Biochemist: The site mixes greasy side chains with charged and polar groups, so a binder has to bury the former while repaying the latter for any water they lose. The target is an adenylate and guanylate cyclase catalytic domain-containing protein from Bradyrhizobium.

Target sequence: MRVERRLTAILAADVASYSRLMHNDEEATHAKLMGLLADGVEPAIAEHGGRIVKNTGDGFLVEFSSAVEAVRAAMKFQARVHELTTGDPEDRRIAFRVGVNIGDVLVEPHDIFGDGVNIAARLESIAVPGGICISSAVYEQVQGKVGGKIADLGEQNLKTSTVRFEPMP

Starting minibinder: MEELTREEIEELAREIVELYREFARRPSGGKGKDVFFVFPASGESLIRLAAALARLEERRRRRRRR

Co-folded model of the target and the binder:
């Protein structure tokens, strides 16, 4: 199996407050999450040509060939998840945080690696529940093409995920 | 609540951006890259996002006011 390097759009997502939701009611949270993935998230990703690279239960990574398709998929599944959770009590309501970046990555069948992935994860970590944060590179590809409004949140430090690595001699 | 006016949607959007910039920016003193937020199309989704942001900002205040 050969490792492939390519420029790709990376979508990182996780369940906001997953530990709290699981502590409240583990079985109900798991069941609802599986339903949201099957009925809301996966169909939107497939519709927009995404490949789910990794799924960790409370989070997932997706690659897309286009930043426009990645953001459209994110908008679609966030809207669908909102619809599917409207009837849920707020203290049990599942919502995803989403980050989207473009980067040169190493691609394997079940994982992707690279600084671009770390940036997507950082963008996801600062998104509000139900929200989507994107890098400036993604913004430049999607502005005027994805409907709705996009706001500039100002400068953020997106490089901190790699500062502790010390190269071995 | 599902039928917000255009003016109400724009006011919520400004409030979200303002709160979000306060939440995301304050600890860093260094240069970084701009981050962008994609707004949902529906007003109900926007209201829910505004509520989520308000809860996050309240948690942030509690941690700072030991």

Structural biologist: Every structure and binding effect here comes from computation, not measurement. The starting binder has no reliable placement on the target. Each round is compared with the incumbent, the best design so far.

Biochemist: The first round changes the binder's strand with Lys33Glu and Asp34Pro. What happens?

Structural biologist: Computed binding goes down, so the start remains the incumbent. Neither version docks convincingly, so contacts offer no explanation, although proline generally suits strands poorly.

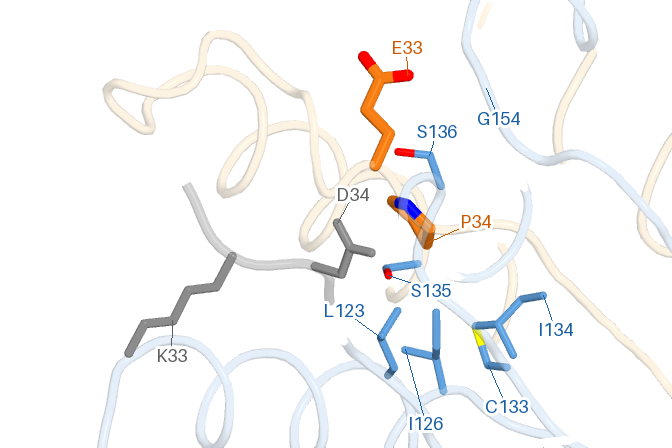
Asp34Pro and Lys33Glu near target Ile134, Ser135 and Ser136, with the old binder laid onto the new pose, old side chains gray, new ones orange and target residues blue. The close-ups each come from a single predicted structure, whose polar contacts are dashed; the discussion ignores those that don't recur across predictions.

Biochemist: What about Asp34Ser, with Arg48Trp in the second helix?

Structural biologist: The pair is predicted to be harmless, but brings no gain and is not kept. Removing these two charges leaves the placement uncertain.

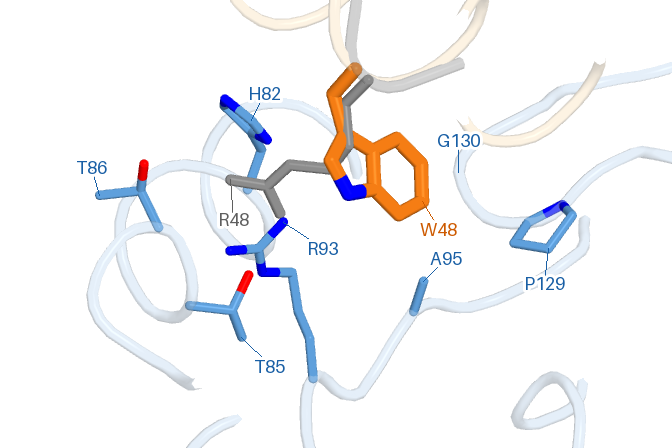
Arg48Trp beside target His82, Thr85, Thr86 and Arg93.

Biochemist: And Glu10Lys with Tyr20Pro, both in the first helix?

Structural biologist: That is predicted to be harmful, and we drop it. There is still no dependable interface to read. Proline may disrupt the helix, but the charge reversal could also matter.

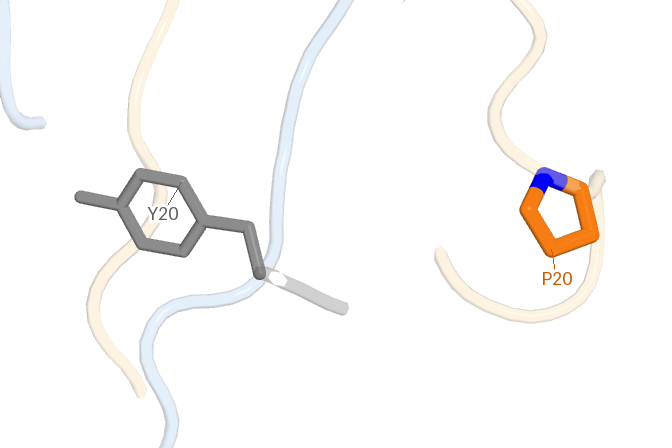
Tyr20Pro, with the old binder laid onto the new pose and no target residue near enough to draw.

Biochemist: How do Arg21Tyr and Leu53Arg fare, one in each helix?

Structural biologist: Down goes computed binding, and the start stays. One position loses a charge and the other gains one, but with no trustworthy complex I cannot say which matters.

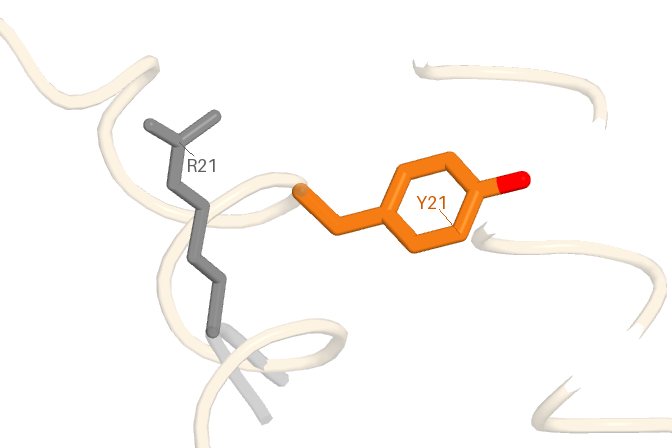
Arg21Tyr, with the old binder laid onto the new pose and no target residue within drawing range.

Biochemist: Next come Ala41Glu, in the loop after the strand, and Ala52Asn, in the second helix.

Structural biologist: Computed binding goes up, and this becomes the incumbent. A credible complex now appears. Glu41 rests against the target's Met75 and Gly147, while Asn52 touches its Pro129 and hydrogen-bonds to that residue's backbone. Both side chains reach further than alanine, and the amide offers a hydrogen bond that a methyl cannot. They may help fix the position, though their contributions cannot be separated.

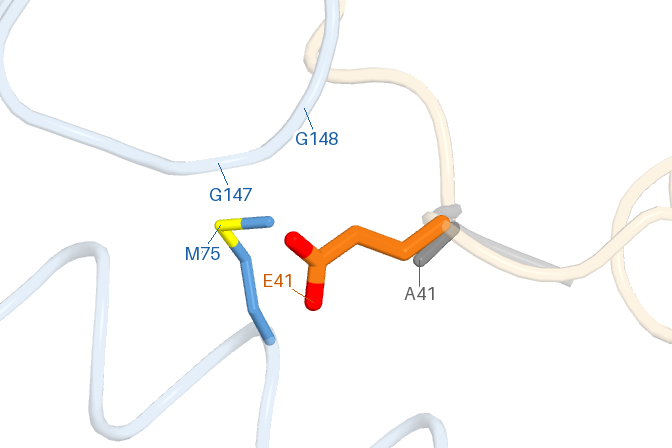
Ala41Glu with target Met75, Gly147 and Gly148.

Biochemist: What do Phe36Lys in the strand and Phe39Trp just beyond it do?

Structural biologist: They are predicted to be very harmful and are discarded. In the incumbent, Phe36 pairs its backbone with target Ile134 and lies against Ile134, Ser136, Tyr139, Ile150 and Asp152. Phe39 pairs with target Lys149 and contacts Lys149 and Ala151. After the changes, no reliable placement survives. Lysine may suit that partly greasy patch badly, or tryptophan may crowd its neighbors.

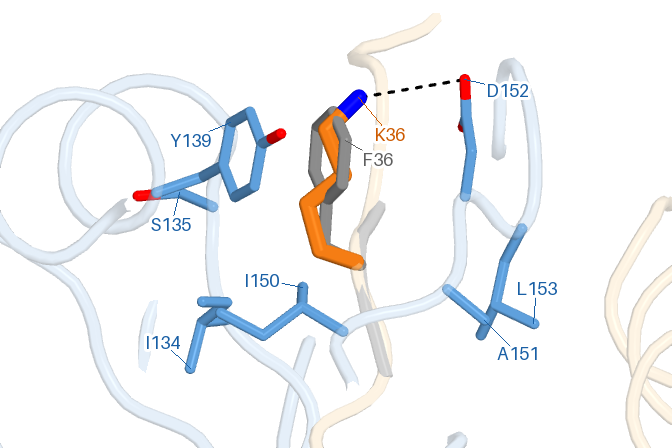
Phe36Lys among target Ile134, Tyr139, Ile150 and Asp152.

Biochemist: Suppose the strand takes Val35Phe and Phe36Trp.

Structural biologist: Computed binding goes down, so the incumbent holds. Val35 nestles against target Leu123, Ile126, Cys133 and Gln156, with backbone bonds to Leu153 and Gly154. With both residues enlarged, the docking becomes uncertain again. I suspect the extra bulk obstructs the close approach that backbone pairing needs.

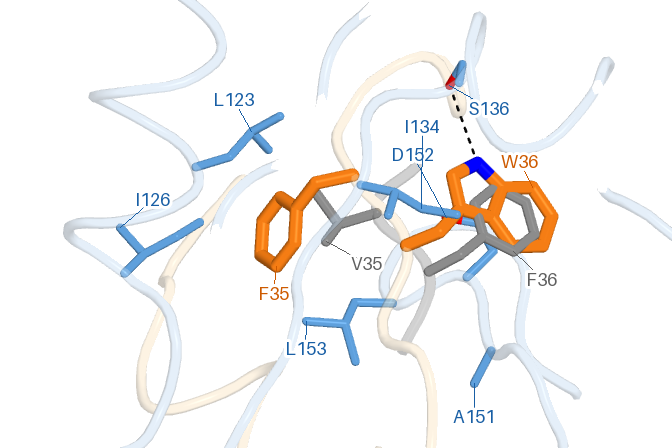
Val35Phe and Phe36Trp near target Leu123, Ile126, Ile134 and Asp152.

Biochemist: What about Pro27Leu in the first helix and Ser45Gln in the second?

Structural biologist: These are predicted to be helpful, and both carry forward. Position 27 trades contact with target Asn157 for Ile126, a natural partner for leucine. Gln45 keeps serine's contact with target His82 and also reaches Ala79. The whole binder shifts as well: its Val35 gains target Leu153, and its Asp34 leaves the like-charged Asp152, giving up contacts with Gly154 and Glu155 too. The benefit may therefore be spread across the interface.

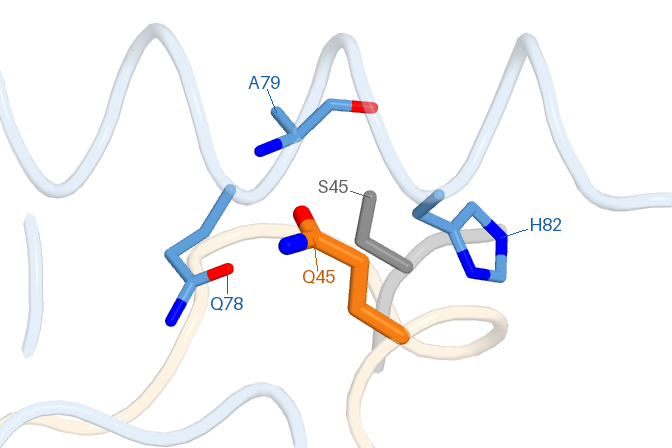
Ser45Gln beside target Gln78, Ala79 and His82.

Biochemist: Now take Arg14Val in the first helix, with Gly32Met and Phe39Gly in the loops flanking the strand.

Structural biologist: Computed binding goes down sharply, the placement becomes unreliable, and none is kept. Arg14 has no consistent target partner, and Gly32 only grazes target Leu153 and Gly154. Phe39 holds target Lys149 through both backbone bonding and packing. Losing its ring is a plausible cause, but moving glycines around could also reshape the loops.

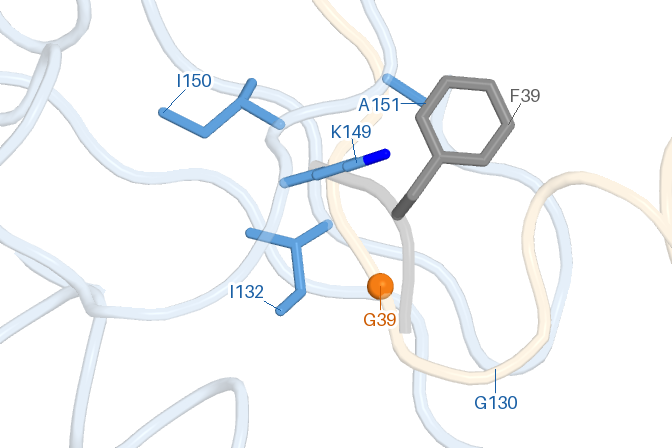
Phe39Gly near target Lys149, Ile150 and Ala151.

Biochemist: And Phe36Trp together with Leu49Trp in the second helix?

Structural biologist: The combination is predicted to be harmful, so we leave it. Trp36 retains phenylalanine's contacts, adds target Ala151 and hydrogen-bonds to Ser136. Position 49 moves from target Gly130 to Val128, which the binder's Leu53 now also touches. Those contacts do not explain the decline, and they show that touching more need not mean fitting better.

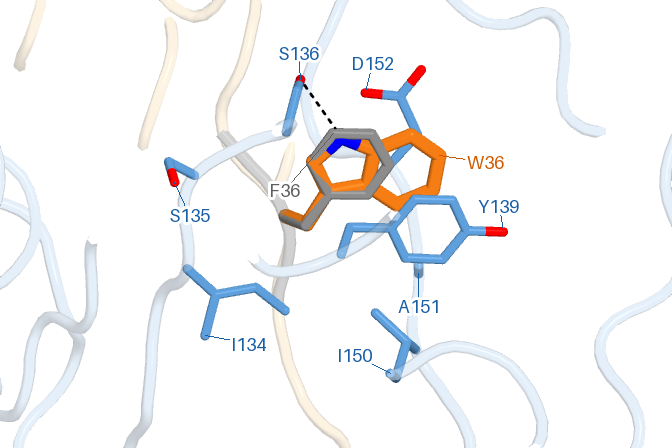
Phe36Trp among target Ile134, Ser136, Tyr139 and Ala151.

Biochemist: How about Leu27Phe and Phe36Ile?

Structural biologist: Computed binding goes down, and the incumbent stands. Phe27 keeps target Ile126 and adds Ser125, while the binder's Asp34 picks up Ser136. Ile36 preserves the backbone bond to target Ile134 but no longer reaches Ile150. The shorter side chain may underfill that patch, although the new ring at 27 could share the blame.

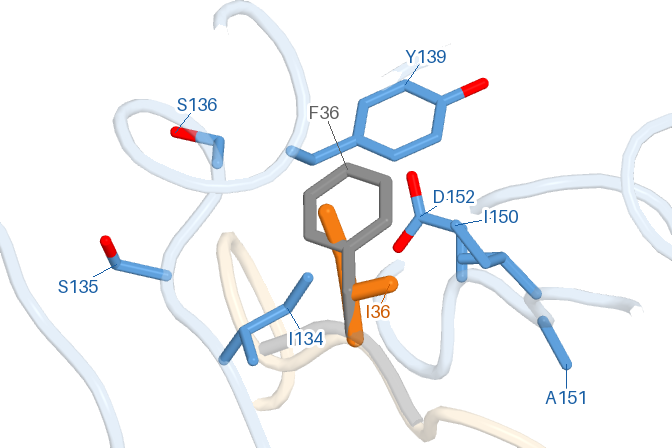
Phe36Ile with target Ile134, Tyr139, Ile150 and Asp152.

Biochemist: Then come Phe23Tyr and Ser28Thr in the first helix, plus Val35Ile.

Structural biologist: The trio is predicted to be helpful and becomes the incumbent. Position 23 merely brushes target Ile126 with either ring. Ser28 hardly meets target Arg122, whereas Thr28 settles against Ile126, perhaps helped by its added methyl. Ile35 keeps valine's partners, target Leu123, Ile126, Cys133 and Leu153. Elsewhere, binder Asp34 gains contact with Ser136 and binder Tyr20 loses Cys133. Threonine shows the clearest local gain, but no change is isolated.

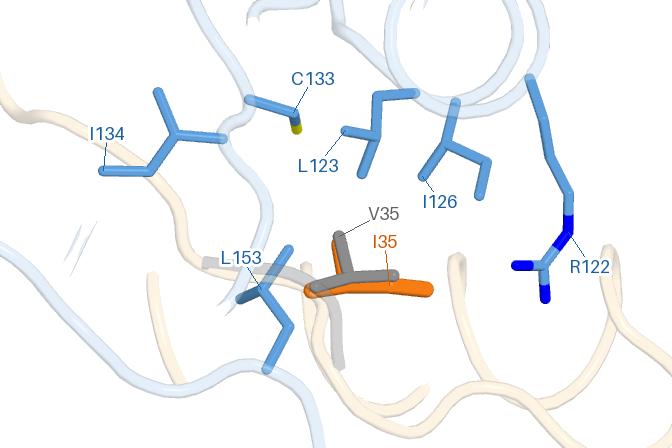
Val35Ile among target Leu123, Ile126, Cys133 and Leu153.

Biochemist: What follows from Asp34Ser and Phe37Val, both in the strand?

Structural biologist: Computed binding goes up, and both are retained. Ser34 gives up aspartate's hydrogen bond to target Ser136 and only skims the surface, but it removes a negative charge near the target's Asp152 and Glu155. Val37 keeps the backbone bond to target Ala151 and packs against it as well as Leu153. The first helix also engages target Gln156 through Ala24, Arg25 and Thr28, though Tyr20 loses its bond to the Ile126 backbone. Smaller side chains may let the binder seat better. Asp34Ser brings no gain in the second round, but that design has a different companion change and no settled interface.

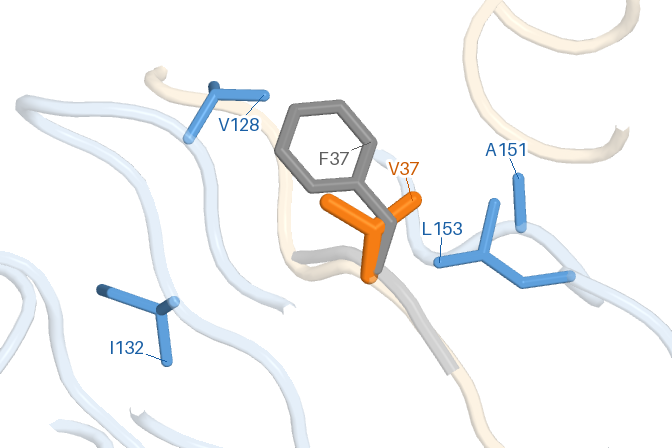
Phe37Val beside target Val128, Ile132, Ala151 and Leu153.

Biochemist: What if we combine Phe36Tyr with Val37Phe?

Structural biologist: This is predicted to be harmful and is set aside. Tyr36 has the same partners as phenylalanine, with no new hydrogen bond for its hydroxyl. Phe37 loses the packing against target Ala151, and binder Val38 loses Ile150. Binder Tyr20 and Arg48 gain bonds to the backbones of target Ile126 and His82, evidently not enough to compensate. The result fits a preference for valine at 37, though the hydroxyl may cost something too.

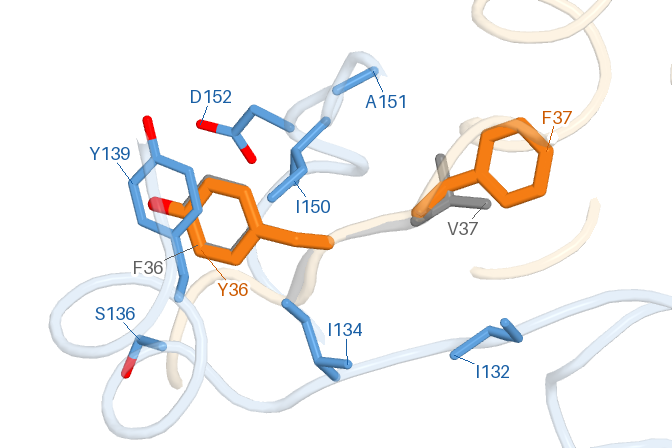
Phe36Tyr and Val37Phe near target Ile134, Tyr139, Ile150 and Ala151.

Biochemist: And Lys33Pro with Arg48Trp?

Structural biologist: Computed binding goes down, leaving the incumbent in place. Pro33 keeps the backbone bond to target Gln156. Arg48 hydrogen-bonds to target His82, Thr85 and Thr86, but sits near the positive Arg93. Tryptophan forfeits those bonds, removes that repulsion and lies against His82, Arg93 and Ala95. Binder Arg55 also ceases to sit close to Arg93. The lost bonds or a strand strained by proline could be responsible.

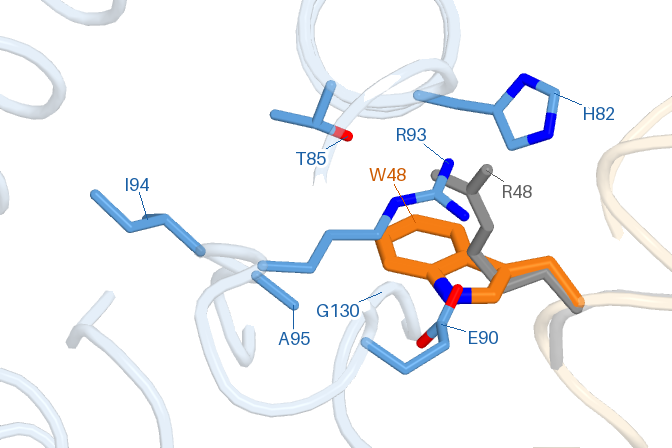
Arg48Trp with target His82, Thr85, Arg93 and Ala95.

Biochemist: How does Arg48Trp do alongside Ile35Val?

Structural biologist: That pairing is predicted to be harmless, with no advantage, so the incumbent stays. Val35 keeps the backbone bonds to target Leu153 and Gly154, losing packing with Ile126 and Leu153 but gaining Cys133. Trp48 again trades arginine's bonds for packing and less repulsion, this time also hydrogen-bonding to target Glu90. Tryptophan thus seems tolerable here, which casts suspicion on Pro33 in the previous round without proving it.

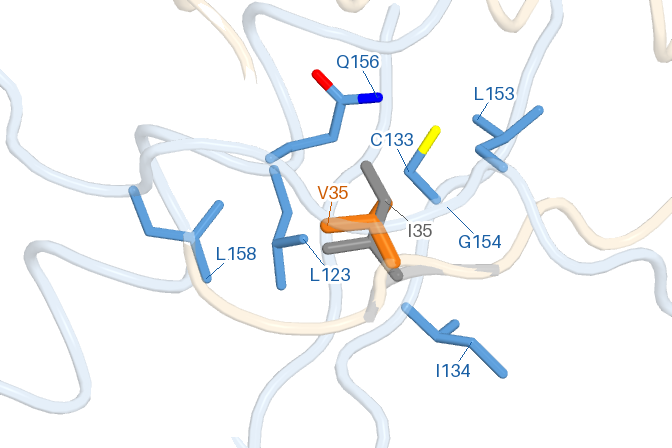
Ile35Val among target Leu123, Cys133, Leu153 and Gln156.

Biochemist: Which design comes out best overall?

Structural biologist: The one formed in round thirteen. It carries Phe23Tyr, Pro27Leu, Ser28Thr, Asp34Ser, Val35Ile, Phe37Val, Ala41Glu, Ser45Gln and Ala52Asn. Its computed binding is far above the start's, and its interface is modelled with confidence.

Final sequence: MEELTREEIEELAREIVELYREYARRLTGGKGKSIFVVFPESGEQLIRLAANLARLEERRRRRRRR

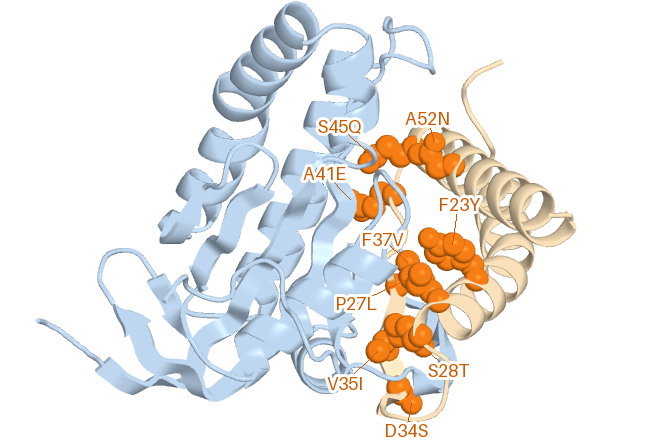
The whole final complex, with the target pale blue, the binder pale orange and side chains that differ from the start as orange spheres.

Biochemist: So what does this target want from a binder?

Structural biologist: The predictions favor a central strand, binder residues 33 to 39, that bonds to the target's backbone along Lys149 to Gln156 and at Ile132 and Ile134. Its side chains work best as a modest branched hydrophobe at 35, either isoleucine or valine, valines at 37 and 38, and phenylalanines at 36 and 39. Small, neutral serine suits 34. Every round replacing Phe36 or Phe39 loses ground, though always with other changes present.

The helices support that strand. Binder Leu27 and Thr28 cover target Ile126, while binder Tyr20, Tyr23, Leu49, Leu53 and Leu56 gather around target Val128. Longer polar side chains suit the margins: binder Glu41 by target Gly147, Gln45 and Arg48 by His82, and Asn52 bonding to the Pro129 backbone.

With the caution that changes always come in groups, the predictions argue against proline in the strand or within the first helix, bulky rings at 35 and 37, and charge at 36. They favor a snug fit that preserves backbone pairing over simply adding larger side chains.